# Reading a minibinder's interface with YjcF

The starting design was a 94-residue minibinder directed at YjcF, a putative N-acetyltransferase from Bacteroidota.

Target sequence: MKVISEHFNPQLQKTIQLGIPETTDEWNAYYNIRYEVLRKPWNQPASSVHVEDDDTAIHFCLSNNNEIIGVCRLHYNSATEGQIRFLAIKKEWQHHQLGDILLSHAEELCVQHQATFLFLQARDNAVPFYLRNGYQVIEKTHLLFGKIQHFSMRKSLQV

Starting binder sequence: GDDDDEDDAEAAGNPALLTKSEVENAFLLNLRTAFEDYLASLSSSGNPLEDYLKDVAKAVQVYLDLKELRREQRAAKAAGLDPAGPGGNPYAAD

The predicted pose of the binder on its target:
Amino acid sequence: MKVISEHFNPQLQKTIQLGIPETTDEWNAYYNIRYEVLRKPWNQPASSVHVEDDDTAIHFCLSNNNEIIGVCRLHYNSATEGQIRFLAIKKEWQHHQLGDILLSHAEELCVQHQATFLFLQARDNAVPFYLRNGYQVIEKTHLLFGKIQHFSMRKSLQV
Amino acid sequence: GDDDDEDDAEAAGNPALLTKSEVENAFLLNLRTAFEDYLASLSSSGNPLEDYLKDVAKAVQVYLDLKELRREQRAAKAAGLDPAGPGGNPYAAD
């Protein structure tokens, strides 16, 4: 993994690395988190974790002791708008403010790109997380797998 | 009142739970944004009043949708279910 930064987590008493997957095993672990967290609980196949534009997107992850524990993707819809997709934390690592690290990095990349907005489609249970991070709910959108309500959300990034 | 205190305590223990304050603040923020956009548009051509009224209607709809989401979360909790549902990732953005 190419390490970008390290973050001490006081709740866990552990150092968490933010970085980019490099090895085949690291990329396999990266996509397996998408499967285990976002697809498997709704009986979706492992093949559903890959989307066409993954090849051109920016990917980053969290690790502890060489274990990948969280994932996120960023792409740009335009010169002014970034979008995150597939933000997920392994179940046993959830509720320890690790999502904030991934989200903060996505926002930093957008600022460096001079994007003025960061957009996302939040699952209904994630709306409070994004509200607490200064995101604004734009509208109720689609229902994934017939079960998971989404809300589009956006944050103004002052460049 | 007592509902506000209970919401705050529950949210501290489960970050997936919406509070009443969060629903209200999301609505107020959307109204403020719509008004600020309207004021910014007064020096341009177009139909800024129509755009403002559409944004207000949208803010009202978001408010109703978040109230319903909160009601669904409370109903699931009262039934002994996980309000976050299966897979419980409070960060999920698709």

The binder sat on the target in two ways. Its second and third helices lay against the target strand running from Gln136 to Lys140, while its C-terminal tail stretched along the strands bearing the target's Phe86 and Arg123. Within the tail, Tyr91 settled among the target's Leu87, Ile89 and Phe129, and Asp94 formed salt bridges with the target's Arg39 and Arg123. A loop nearer the binder's N-terminus touched the target's His95 and Arg132.

All structures and binding effects described here came from a prediction model, not from laboratory measurement. Each trial made one change to the current lead, which was at first the starting design.

## The N-terminal loop, helix 2 and the tail

The first trial changed proline 15 to aspartate, and the design ranked about level with the current lead. Pro15 had rested against the target's His95 and made a backbone hydrogen bond to its Arg132. Aspartate preserved both contacts and added a hydrogen bond to His95. Such a bond may do little more than replace bonds to water, and the change was not kept.

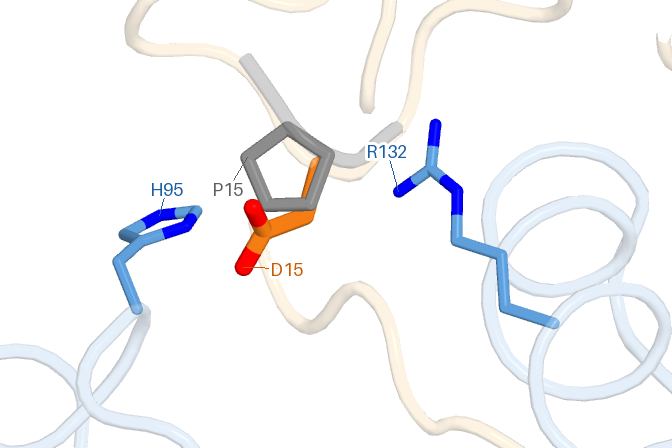
Proline 15 to aspartate beside the target's His95 and Arg132, with the old side chain in gray, the new one in orange and target residues in blue. These views use one predicted model apiece and draw its polar contacts as dashes; only those that persist from model to model count as bonds in the text.

With alanine 93 changed to lysine, predicted binding was weaker. The tail's Ala93 had fitted against the target's Ile84, Leu120 and Tyr130 while its backbone bonded to Phe86. Lysine found no stable contact, the binder shifted on the target, and the binder's Pro86 and Asn89 lost contacts too. A long, charged side chain probably could not be housed in this largely hydrophobic spot.

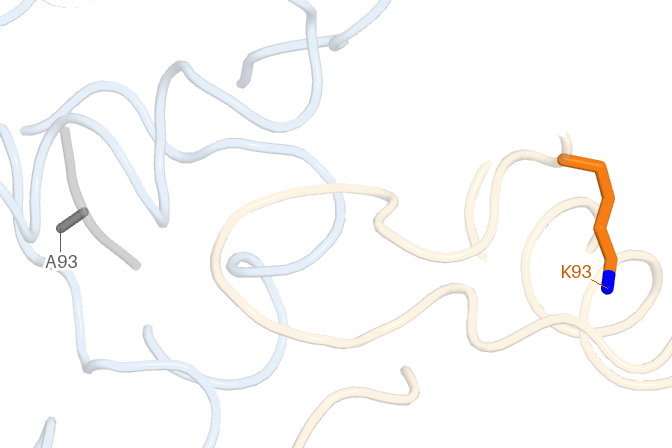
Alanine 93 to lysine, with the old binder laid onto the new pose and no target residue near enough to draw.

Changing leucine 29 to phenylalanine in helix 2 made no appreciable difference to the prediction. The ring leaned on the target's Gln136 as leucine had, while the binder's Thr33 exchanged its hydrogen bond to that glutamine for simple packing. The extra bulk apparently found nothing more to grip, and leucine stayed.

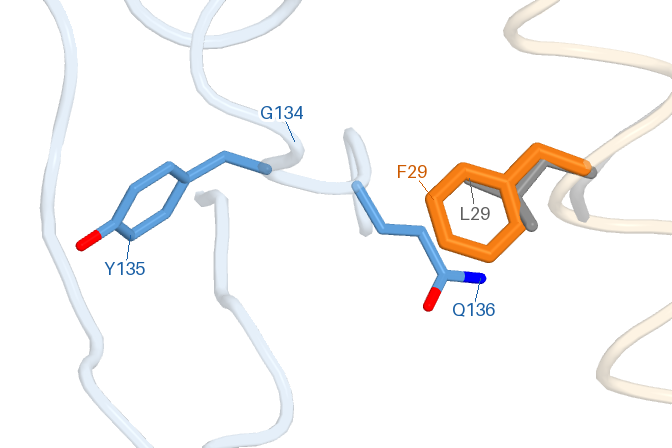
Leucine 29 to phenylalanine, shown with the target's Gly134, Tyr135 and Gln136.

The trial of alanine 93 to proline came out behind in the prediction. Proline retained alanine's contacts and even reached the target's Leu87, but its neighbours suffered. The binder's Ala92 lost its backbone bond to the target's Arg123, Asp94 its hydrogen bond to the target's His150, and Pro90 its contact with the target's Gln94. The rigid ring may have distorted the tail. Taken with the lysine result, this suggested a site suited to a small residue with an ordinary backbone.

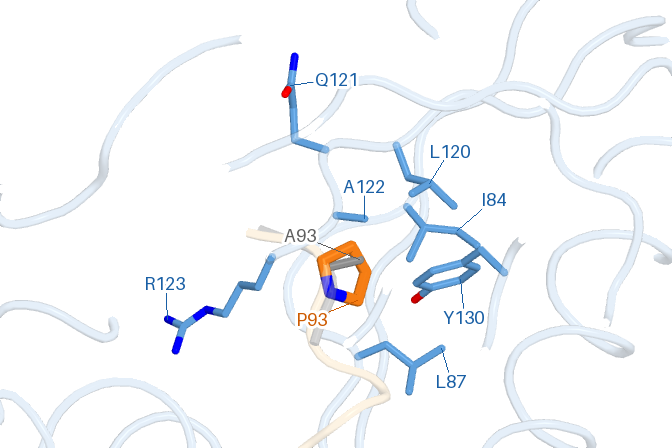
Alanine 93 to proline among target residues including Ile84, Leu87, Leu120 and Tyr130.

Next, alanine 92 was changed to arginine, which was predicted to be damaging. Ala92 had lain against the target's Arg123, joined to it backbone to backbone. Arginine reached the target's Leu38 but lost that bond and brought its own positive charge close to Arg123. The binder's Pro15 and Pro90 also gave up contacts. Charge repulsion was a likely cause, although size could have contributed.

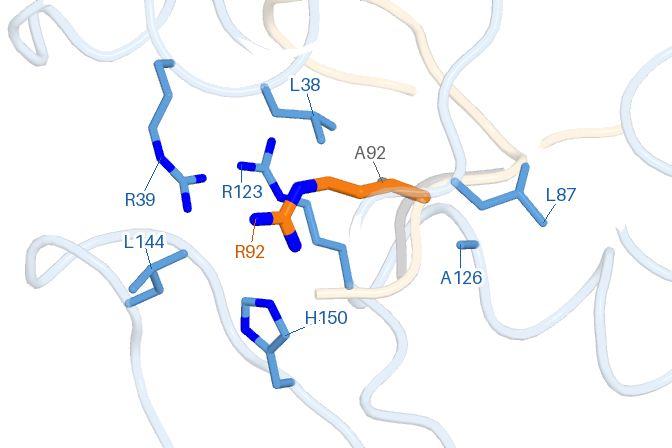
Alanine 92 to arginine, with nearby target residues including Leu38, Arg39 and Arg123.

When proline 90 was changed to tyrosine, the modelled interface improved. Like proline, tyrosine lay against the target's Gln94 and His95, and it also formed a hydrogen bond to His95. A broad ring with a polar hydroxyl plausibly suited these polar side chains, and removing proline may have let the tail adjust. There were costs: the binder's Asn89 and Tyr91 lost hydrogen bonds to the target backbone, and Ala93 drew away from the target's Ile84. The Tyr90 design became the current lead.

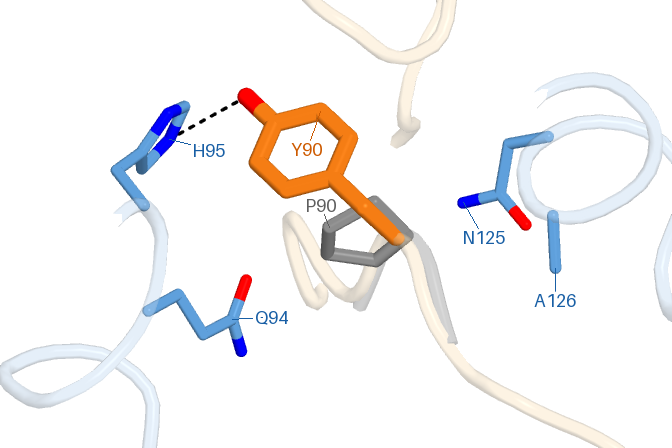
Proline 90 to tyrosine, shown with the target's Gln94, His95, Asn125 and Ala126.

## The helical body and its surroundings

Changing glutamate 36 to glutamine made the design rank lower than the current lead. Neither side chain at this helix 2 position touched the target consistently, so the contacts did not explain the result. The lost negative charge might have mattered within the binder or at longer range. Glutamate was retained.

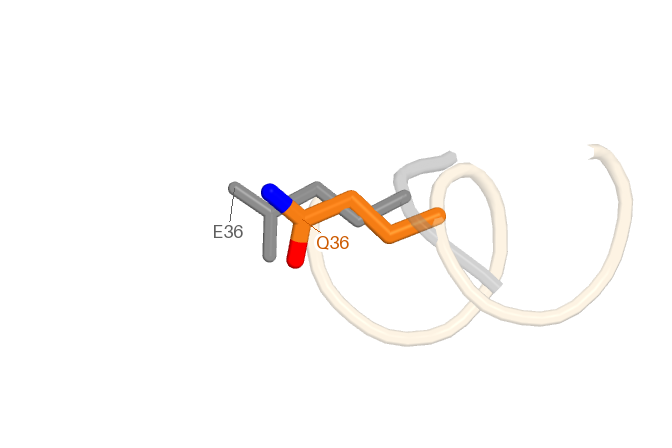
Glutamate 36 to glutamine, with no target residue close enough to appear.

The change of leucine 29 to glutamine was predicted to be tolerated, without a gain. The new residue still touched the target's Gln136 and added a hydrogen bond to it involving the backbone, while the binder's Asn30 lost its hold on the same residue. In the tail, Tyr91 recovered its bond to the backbone of the target's His95. These exchanges seemed to balance out, and the current lead stood.

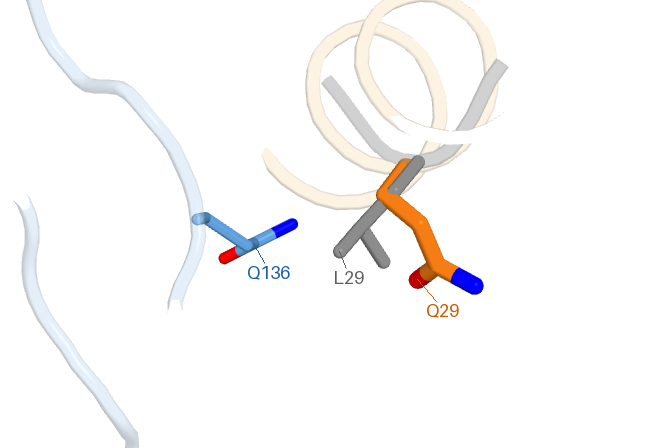
Leucine 29 to glutamine next to the target's Gln136.

Glycine 46 to proline came out ahead in the prediction. This loop position between helices 2 and 3 had no lasting target contact before or after. Tyr91 regained its bond to the backbone of the target's His95, but that had also happened in the preceding trial without a net benefit. Proline allows far fewer backbone shapes than glycine, so it may have steadied the loop and the helices it joins, though the contacts could not establish this. The current lead now carried Pro46 and Tyr90.

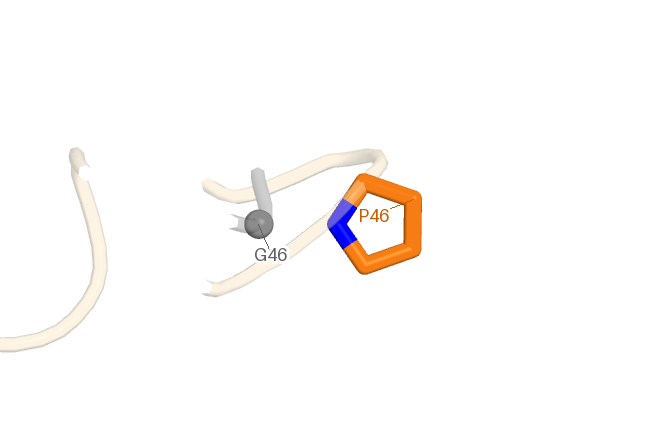
Glycine 46 to proline, with no target residue within drawing distance.

After alanine 9 was changed to glutamate, predicted binding was essentially unchanged. Neither residue at this helix 1 position engaged the target, so the added charge had no evident partner there. The change was set aside.

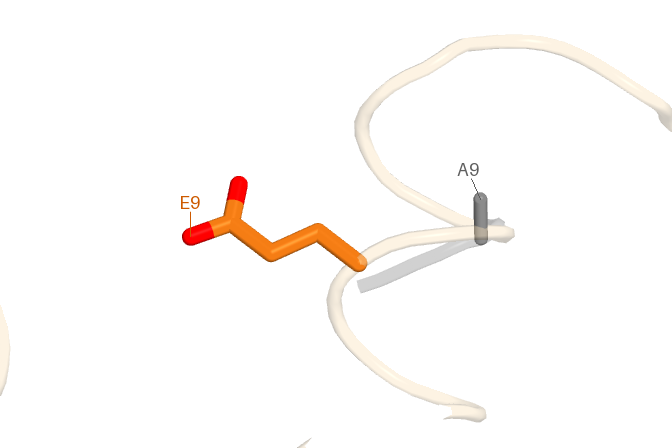
Alanine 9 to glutamate, shown without target residues because none lies close enough.

The modelled interface deteriorated when valine 62 was changed to glutamate. From helix 3, Val62 had made a hydrophobic contact with the target's Val137. Glutamate touched both Val137 and Ile138, but probably paid a price for holding a charge against nonpolar side chains, with the target's acidic Glu139 also nearby. In helix 2, Leu29 gained a backbone bond to the target's Gln136 as Asn30 stopped packing against it. Valine remained.

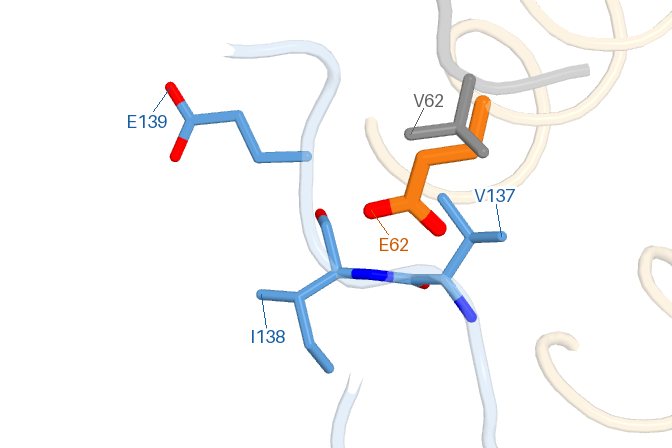
Valine 62 to glutamate beside the target's Val137, Ile138 and Glu139.

Further along helix 3, glutamate 72 to arginine ranked much the same as the current lead. Neither residue held on to the target. A salt bridge appeared between the binder's Asp65 and the target's Lys140, but it brought no overall advantage, and the charge reversal was not adopted.

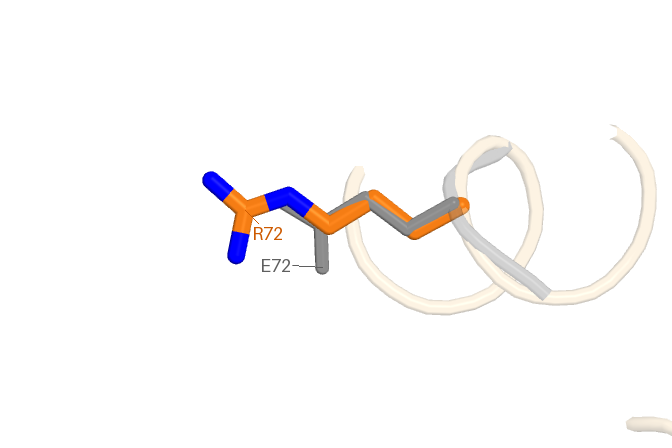
Glutamate 72 to arginine, with no target residue near enough to show.

Leucine 29 to threonine was neutral in the prediction. The smaller, polar side chain met the target's Gln136 just as leucine had, suggesting that this contact did not depend on a large hydrophobic group. The current lead kept its leucine.

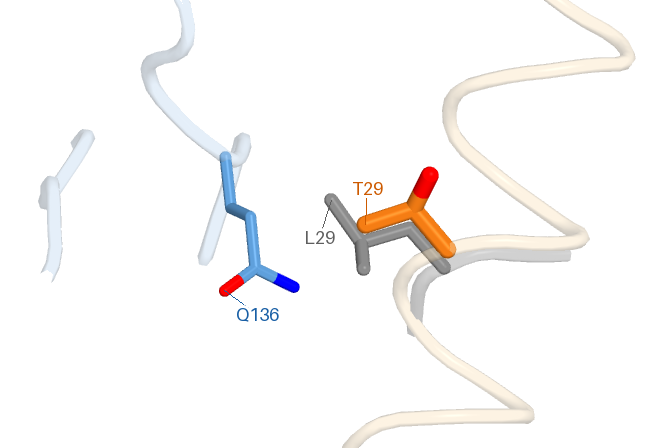
Leucine 29 to threonine alongside the target's Gln136.

## Polar contacts across the interface

Changing alanine 84 to serine left the design ranking about where it had been. This loop residue, on the way into the tail, made a backbone hydrogen bond to the target's Asn125. Serine preserved the bond and added some packing against Asn125. The useful interaction probably belonged to the main chain, which either small residue could supply, and alanine stayed.

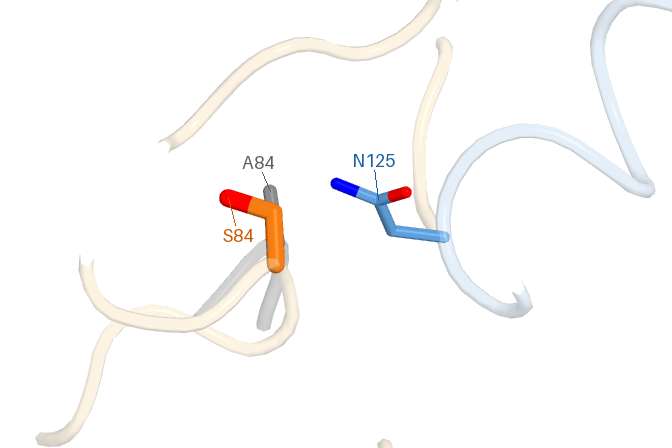
Alanine 84 to serine next to the target's Asn125.

Alanine 11 to serine, in helix 1, came out neither ahead nor behind in the prediction. Alanine had only grazed the target's Arg132, and serine made no persistent contact. So marginal a touch was evidently dispensable, but the change offered no improvement to carry forward.

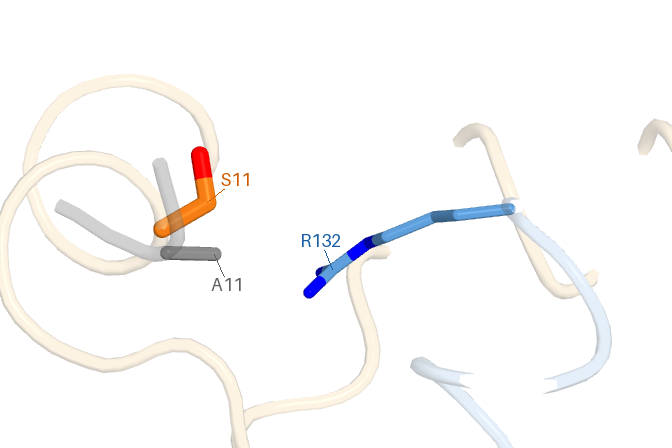
Alanine 11 to serine near the target's Arg132.

With lysine 58 changed to arginine, predicted binding held about steady. Lys58 in helix 3 had lain along the target's Ile138 and Glu139 and formed a salt bridge with the latter. Arginine kept the bridge but not the packing, and Tyr91 lost its bond to the backbone of the target's His95. Either positive side chain seemed able to serve here, and lysine was retained.

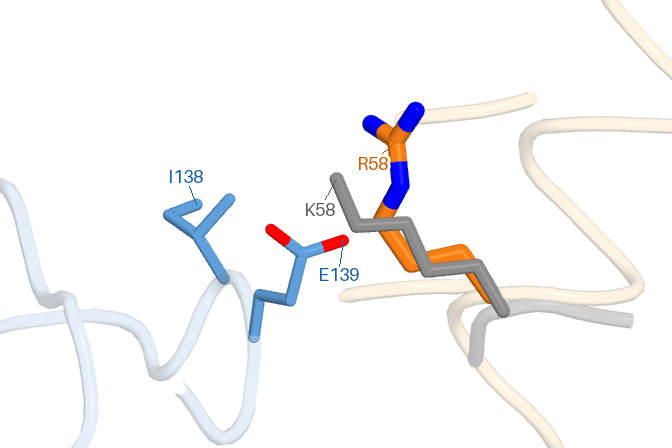
Lysine 58 to arginine, shown with the target's Ile138 and Glu139.

Trimming leucine 29 to alanine was predicted to be tolerated, again with no benefit. Alanine still touched the target's Gln136 and gained a backbone hydrogen bond to it, while the binder's Asn30 no longer packed there. With aromatic, polar and small replacements all ranking like leucine, this side chain appeared to matter little. The current lead was unaltered.

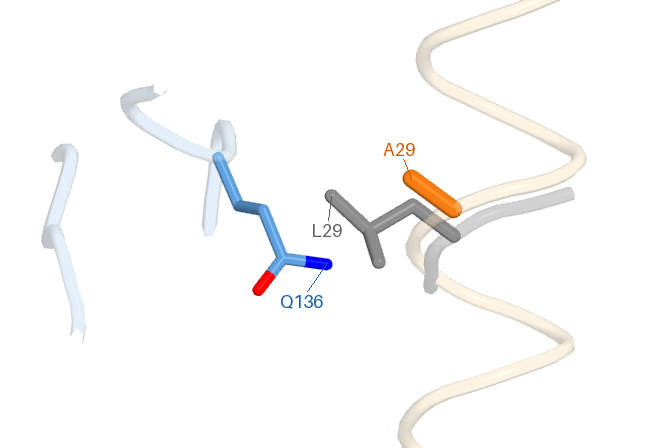
Leucine 29 to alanine beside the target's Gln136.

Changing aspartate 94 to serine at the tip of the tail left the prediction about level. The salt bridges to the target's Arg39 and Arg123 disappeared, and the binder's Ala93 lost contact with the target's Leu120. However, serine kept the backbone bonds to the target's Arg85 and Gln121 and formed hydrogen bonds with Arg123 and His150. This polar network apparently sufficed without a charged side chain. The change was not carried forward.

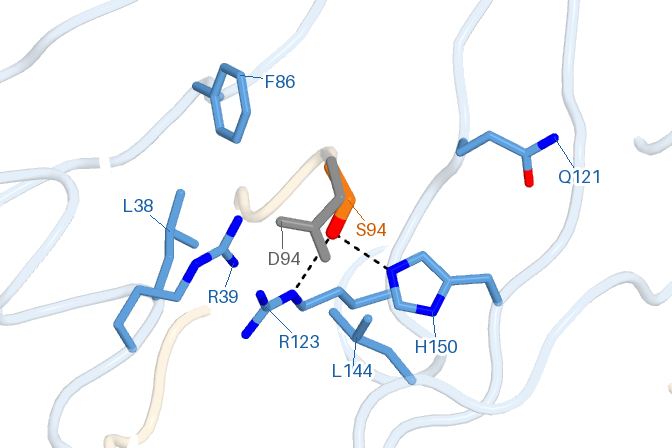
Aspartate 94 to serine among target residues including Arg39, Gln121, Arg123 and His150.

## The assembled interface

The best design combined proline 90 to tyrosine with glycine 46 to proline. It ranked far higher than the starting design, and its interface was predicted with confidence. In this model Tyr90 still lay against the target's Gln94 and His95 but no longer showed its hydrogen bond, so that bond alone was a doubtful explanation for its benefit.

Final binder sequence: GDDDDEDDAEAAGNPALLTKSEVENAFLLNLRTAFEDYLASLSSSPNPLEDYLKDVAKAVQVYLDLKELRREQRAAKAAGLDPAGPGGNYYAAD

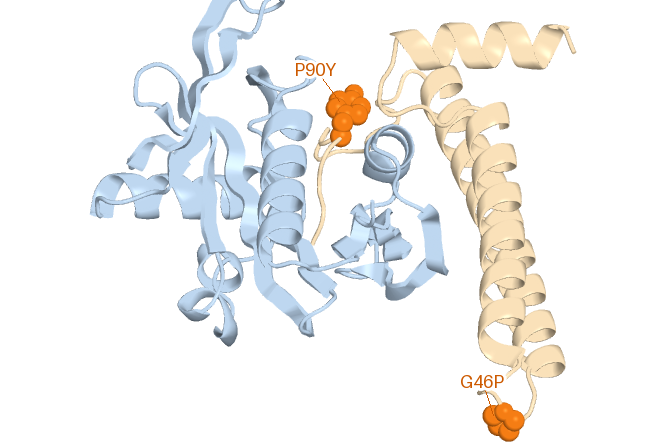
The whole final complex, with the target in pale blue, the binder in pale orange and the side chains that differ from the start as orange spheres.

## What the target asks of a binder

The predictions favored a closely fitted tail whose backbone bonded to the target's Phe86, Gln121 and Arg123. They preferred alanine at binder positions 92 and 93, tyrosine over proline at 90, and accepted either aspartate or serine at 94. Tyr91 occupied a largely hydrophobic site around the target's Leu87, Ile89 and Phe129, though no trial tested it.

On the helices, the predictions favored nonpolar Val62 against the target's Val137, and accepted lysine or arginine at 58 opposite the target's Glu139. The binder's Leu66 and Leu69 on the target's Phe151, and its Glu22 paired with the target's Arg132, also supported the modelled interface but went untested. Position 29 was permissive. Away from the target, proline was preferred at 46 and glutamate at 36.

The choices to avoid, according to the predictions, were a bulky positive residue beside the target's Arg123 at binder position 92, lysine or proline in the snug site at 93, and a negative charge on the hydrophobic contact at 62.